A helical minibinder against a DUF3558 domain-containing protein

Target, a DUF3558 domain-containing protein from Actinomycetes: MLLPLTGCTYSIQGEPVAAPLPPLAIETPRKTAGVDPCALVTEKDLKPLGTLKFKPVPRTELANSCLYTLNEGPYVMVAVPYRSFDESKKSQADGREIETAKHATWLSCARQSSDKDMVCTATIAVTRDESLLVAIGMGGDATESTASKALEPIRREALKRMPPA

Starting binder, 69 residues: MSVEEKEEAQKALSKEMKEKGVPEELRKAGNNLIDLKLAFKDALDSGDQESANELEQMIHSIKMAIFIY

The site lay across the target's strands, where L67, Y75, M77, V119, A135 and I136 formed a largely nonpolar floor. Around it stood F54, the charged K53, R59 and E61, a patch including Y82, Q92 and T121, and a polar loop from Q112 to D117. The binder laid its third helix across the floor, while its first two helices met the loop.

All structures and binding changes described here were computed, not measured. Each step was made on the reference, meaning the best design up to that point, and mutations were always in the binder.

Step 1. E56→G and H60→R altered the third helix, where E56 had formed a salt bridge with target K53 and touched F54, and H60 had rested on target L67 and Y75. Modelled in complex with the target, the variant was seemingly a weaker binder, and it was dropped. G56 made no lasting contact, while R60 lay against target T69 and Y75, close to K53. Exchanging attraction to that lysine for repulsion probably hurt, and glycine may also have loosened the helix.

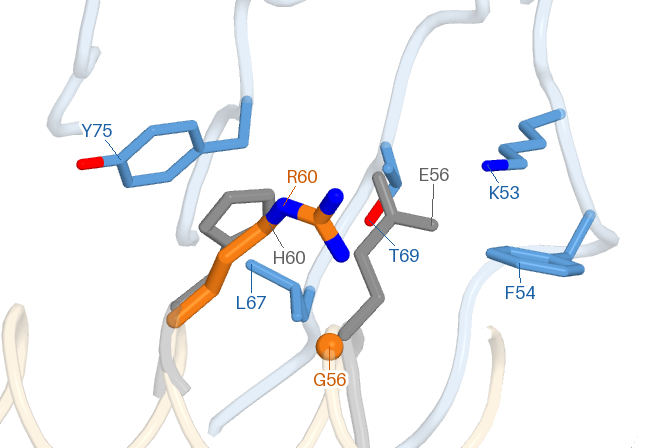
E56→G and H60→R near target K53, F54 and Y75, with old side chains gray, new ones orange and target residues blue. The close-ups each come from a single predicted structure, whose polar contacts are dashed; the description keeps to bonds found in a majority of the models.

Step 2. E54→K and E56→A replaced the glutamates that had paired with target R59 and K53, respectively. The mutations were predicted to render the binder far less potent at binding than the reference, which stood. K54 found no stable partner, and A56 touched only target F54. Losing both salt bridges while adding positive charge beside a basic edge was the likely cause.

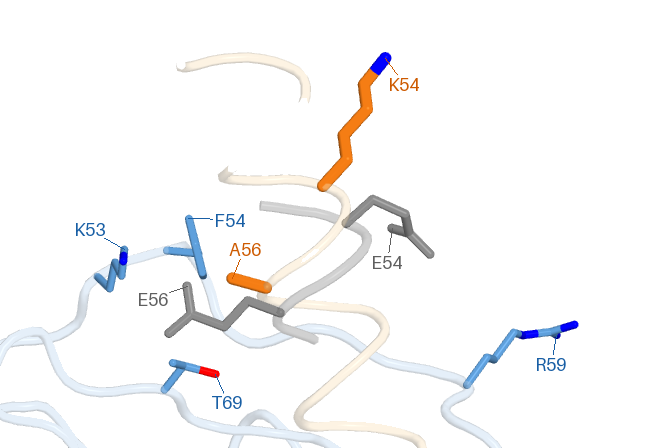
E54→K and E56→A with target K53, F54 and R59.

Step 3. I68→E put an acid where isoleucine had packed against target Y82, T121 and L133, with backbone hydrogen bonds to Y82 and R83. Against the reference, predicted binding was equivalent, and the mutation was not kept. E68 lay against target L62 and Y82 and made backbone hydrogen bonds to R83 and S91. This position apparently did not require a hydrocarbon side chain.

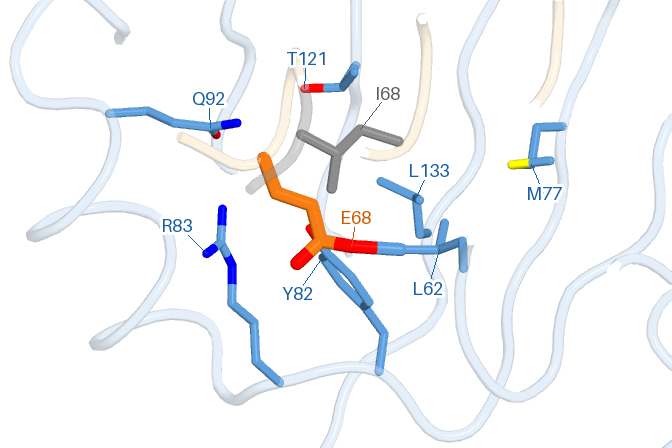
I68→E among target L62, Y82, R83 and T121.

Step 4. L33→S shortened a leucine of the second helix that had only grazed target S114. Its computed effect on binding was unfavorable, so leucine stayed. S33 had no persistent contact, and binder E56 slipped off target F54. These small changes hardly explained the result; the leucine may have supported the binder's own fold.

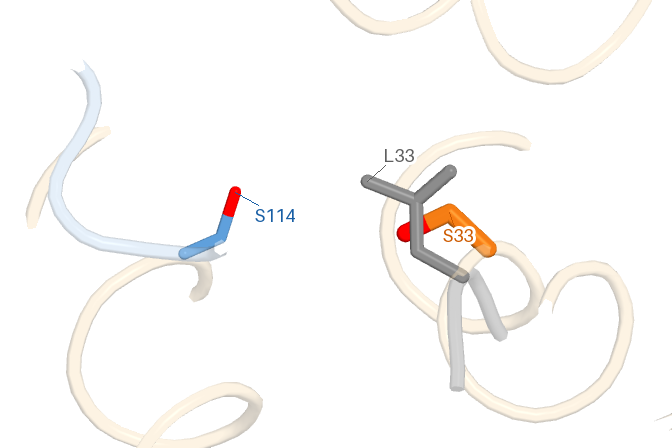
L33→S beside target S114.

Step 5. H60→Y enlarged the ring that had lain on target L67 and Y75. Applied to the reference, it was binding-neutral in the model and was set aside. Y60 kept both contacts and added target T69, which suggested that there was room here but little reward for filling it.

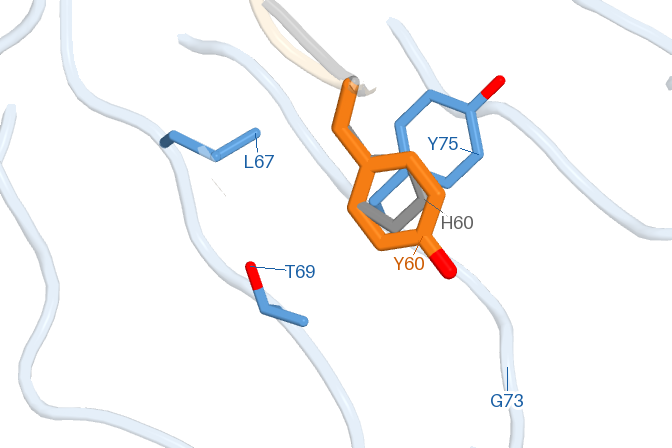
H60→Y with target L67, T69 and Y75.

Step 6. Q57→I replaced a glutamine lying against target F54, V57 and L67. This binder was predicted to bind more strongly, and it became the reference. I57 packed against target F54, R59 and L67, where a branched hydrocarbon probably suited the nonpolar surfaces better than an amide. The salt bridge from binder E54 to target R59 disappeared, so that pairing seemed dispensable.

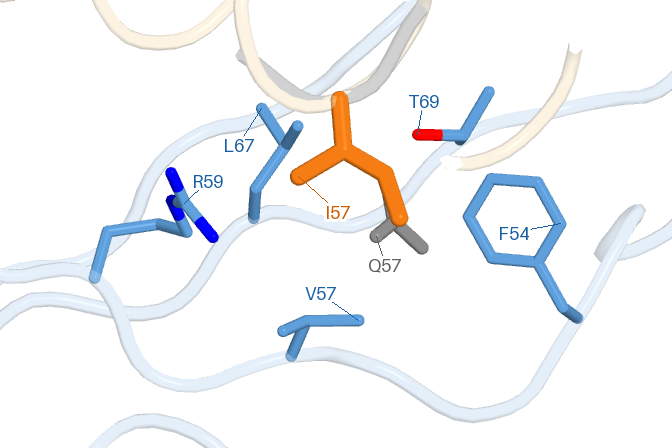
Q57→I among target F54, V57, R59 and L67.

Step 7. H60→L and M64→L came together. H60 had touched target L67 and Y75, and M64 had spanned target Y75, M77, V119, A135 and I136. The modelled variant seemed no different as a binder and was not retained. L60 kept the histidine's partners, whereas L64 fell short of target A135 and I136. Binder I68 picked up A135, perhaps compensating in part.

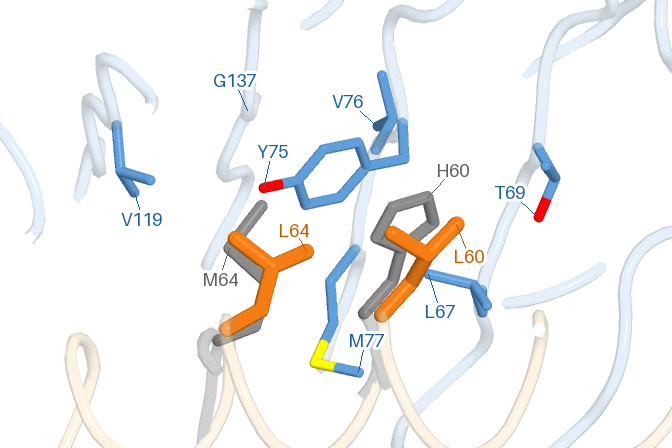
H60→L and M64→L over target L67, Y75, M77 and V119.

Step 8. S61→Q lengthened a serine that had hydrogen-bonded to target R59 and touched E61. The mutation was expected to leave the binder less potent at binding, and it was discarded. Q61 touched target T60 instead, and binder I57 lost its packing on target R59 and L67. The longer side chain had apparently both sacrificed the hydrogen bond and unseated a neighbour.

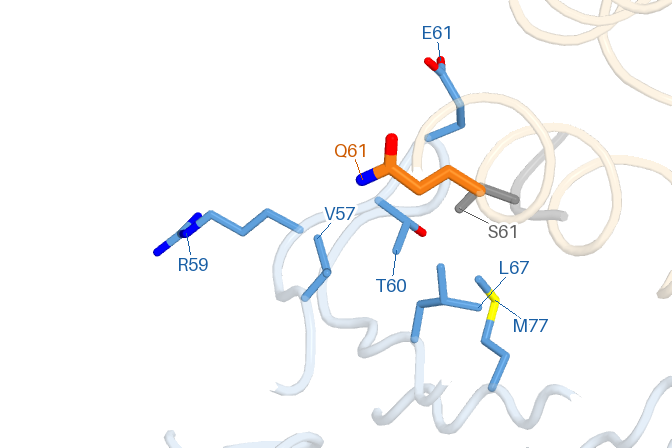
S61→Q near target R59, T60 and E61.

Step 9. N53→T and F67→Y altered opposite ends of the third helix's binding face. N53 had touched target F54, and F67 had covered target C109, A110, Q112, V119 and T121. Compared with the reference, computed binding was equivalent, and neither mutation was kept. T53 still met target F54, while Y67 left C109, A110 and T121 and hydrogen-bonded to target S114 and D115. Binder E16 and K37 lost their polar links to that loop, possibly cancelling any gain.

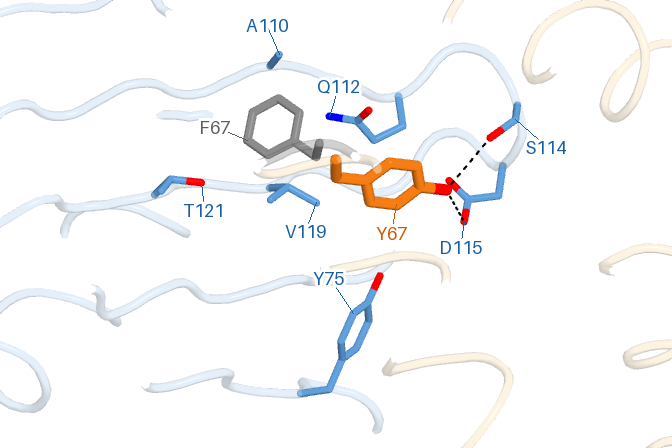
F67→Y with target Q112, S114, D115 and V119.

Step 10. L13→N put an amide in the first helix, where leucine had brushed target S113 and S114. The prediction for binding was unfavorable, and the reference stood. N13 made no sustained contact, and the interface was otherwise unchanged. As at binder position 33, the contacts explained little, and poorer packing within the binder was a plausible cause.

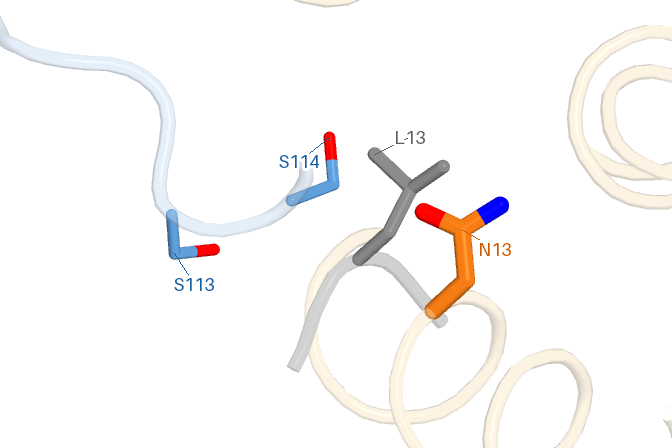
L13→N beside target S113 and S114.

Step 11. S61→W placed a large ring where serine had met target R59 and E61. In the model it disfavored binding, so serine remained. W61 spread over target R59, E61, L62 and M77, but the hydrogen bond to R59 was gone. Binder I57 also lost target R59 and L67, and binder M64 lost V119. Bulk here seemed to gain local contact at the expense of the helix's overall fit.

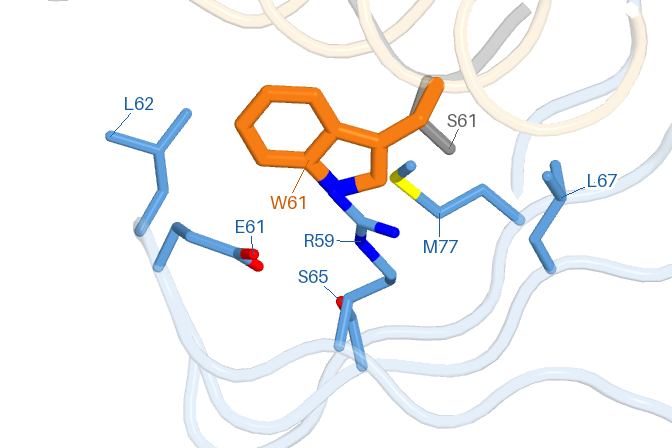
S61→W among target R59, E61, L62 and M77.

Step 12. E16→T and M64→H changed a glutamate hydrogen-bonded to target S113 and the methionine on the nonpolar floor. This binder was predicted to bind more weakly than the reference and was dropped. T16 scarcely reached S113. H64 hydrogen-bonded to the backbone of target Y75 and kept the methionine's partners except V119. Either burial of a polar ring or the lost bond to the loop could have been responsible.

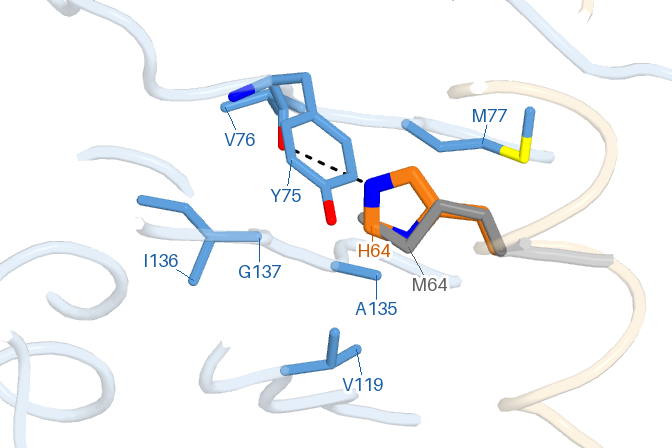
M64→H over target Y75, M77, A135 and I136.

Step 13. F67→M substituted a flexible chain for the ring on target C109, A110, Q112, V119 and T121. In the modelled complex the variant appeared to bind no differently, and phenylalanine stayed. M67 touched target A110, R111, Q112 and V119, suggesting that a long nonpolar side chain could stand in for an aromatic one.

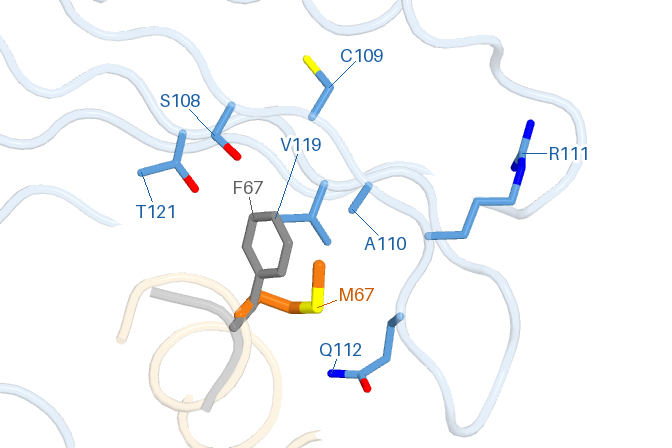
F67→M with target A110, R111, Q112 and V119.

Step 14. L33→H, E56→Q and M64→S were combined. L33 had skimmed target S114, E56 had paired with target K53 and touched T69, and M64 had covered the floor. Together they were predicted to make the binder far less potent at binding, and none was kept. H33 still skimmed S114, Q56 held K53 by a hydrogen bond instead of a salt bridge, and S64 reached only target M77. Binder K63 also lost its hydrogen bond to target Y75. Uncovering the floor was a likely cost, although its share could not be separated from the others.

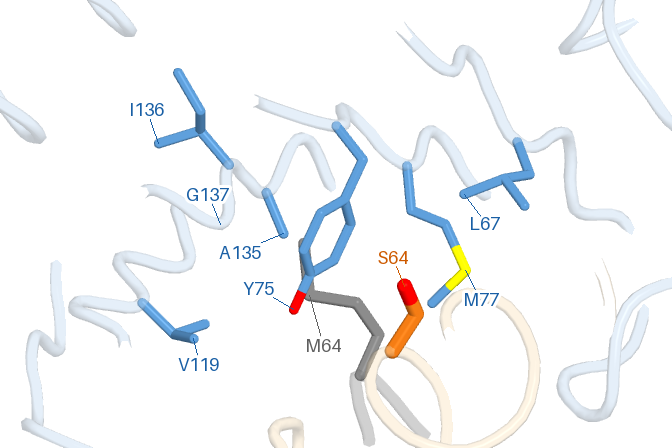
M64→S over target Y75, M77, V119 and A135.

Step 15. L13→V and M64→F replaced the leucine lightly touching target S113 and S114 and the methionine on target Y75, M77, V119, A135 and I136. Against the reference, predicted binding was stronger, and both were carried forward alongside I57. V13 packed against S114, while F64 kept all the methionine's partners and added target L67 and V76. A broad nonpolar ring probably covered the floor more fully, though valine may have contributed.

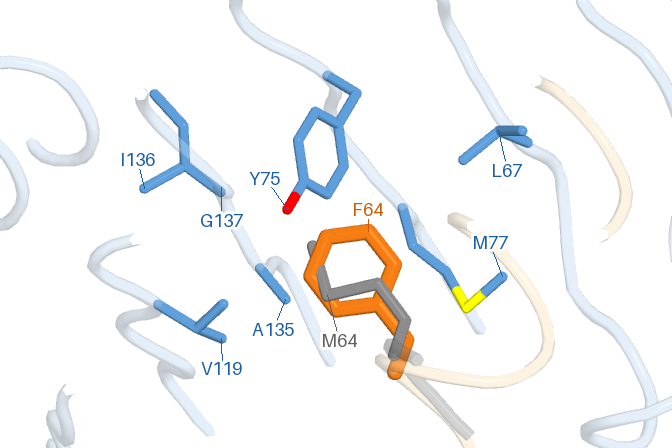
M64→F over target L67, Y75, M77 and V119.

Step 16. A9→K, H60→N and I68→N were introduced together. A9 had made glancing contact with target S114, H60 had lain on target L67 and Y75, and I68 had packed against target L62, Y82 and T121. The computed effect on binding was favorable, and the variant became the reference. K9 only brushed the polar loop, and N60 kept the histidine's partners. N68 hydrogen-bonded to target Q92 and T121 and touched L133, while the backbone bond to target R83 passed from binder position 68 to Y69. An amide matched to polar neighbours offered a plausible explanation, but none of these mutations was tested alone.

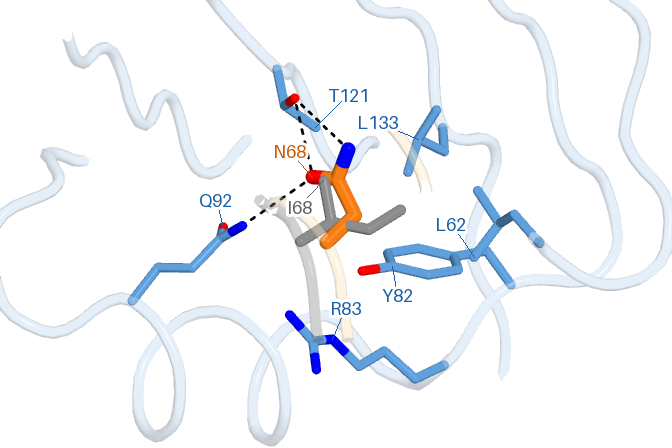
I68→N among target Y82, Q92, T121 and L133.

Step 17. K37→R, S61→R and F67→L replaced a lysine paired with target D115, the serine bonded to target R59, and the ring on target S108, C109, A110, V119 and T121. Applied to the reference, they were predicted to disfavor binding heavily and were rejected. R37 kept the salt bridge, R61 traded R59 for a salt bridge with target E61, and L67 retained only V119. Binder I57 again lost target R59. Bulk at position 61 and shorter reach at 67 were both plausible causes.

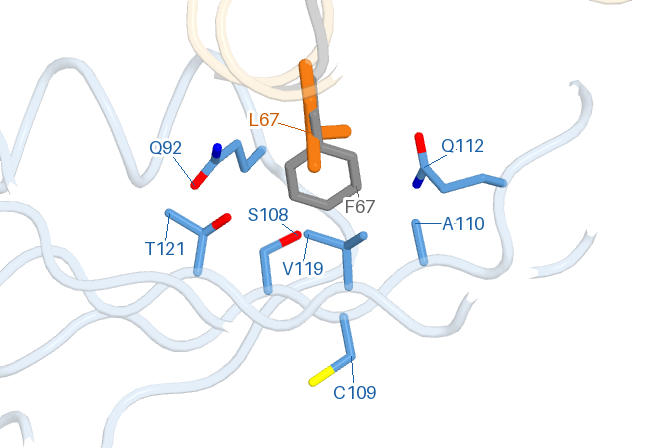
F67→L with target S108, C109, A110, V119 and T121.

The best design was the reference from step 16, carrying A9→K, L13→V, Q57→I, H60→N, M64→F and I68→N. It was predicted to bind far better than the starting binder, and its interface was modelled with confidence.

Final binder: MSVEEKEEKQKAVSKEMKEKGVPEELRKAGNNLIDLKLAFKDALDSGDQESANELEIMINSIKFAIFNY

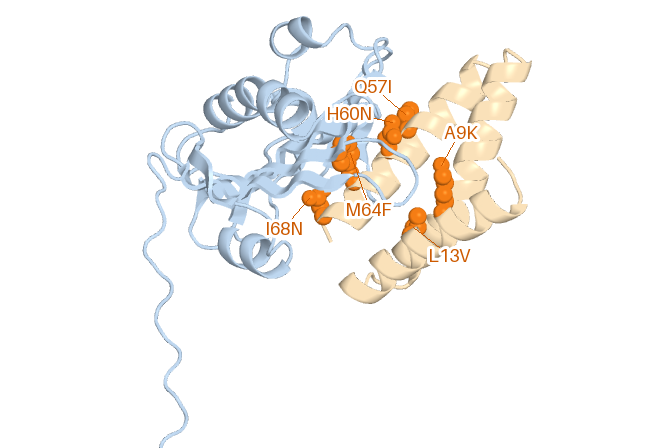
The final complex, with the target pale blue, the binder pale orange and the side chains that differ from the start as orange spheres.

The predictions favored an interface carried by nonpolar side chains on the binder's third helix: isoleucine at 57 against target F54 and L67, phenylalanine at 64 across the floor, and phenylalanine or methionine at 67 over target A110 and V119. Of the retained mutations, only Q57→I was tested alone. Binder position 60 was permissive, accepting several uncharged side chains.

Around that core, the predictions favored matched polar groups. These were a small serine at 61 bonded to target R59, an acid at 56 facing target K53, and lysines at 37 and 63 facing the acidic end of the target's loop. The best design also held target S113 through E16, and target Q92 and T121 through asparagine at 68.

The predictions disfavored larger side chains at binder position 61 and polar replacements at 13 and 33, even though the latter positions had little contact with the target. Combinations that brought positive charge toward target K53 and R59, or put a small or polar residue at binder position 64, also fared poorly. Added contact was not enough in itself, particularly when it came at the cost of a neighbour's packing.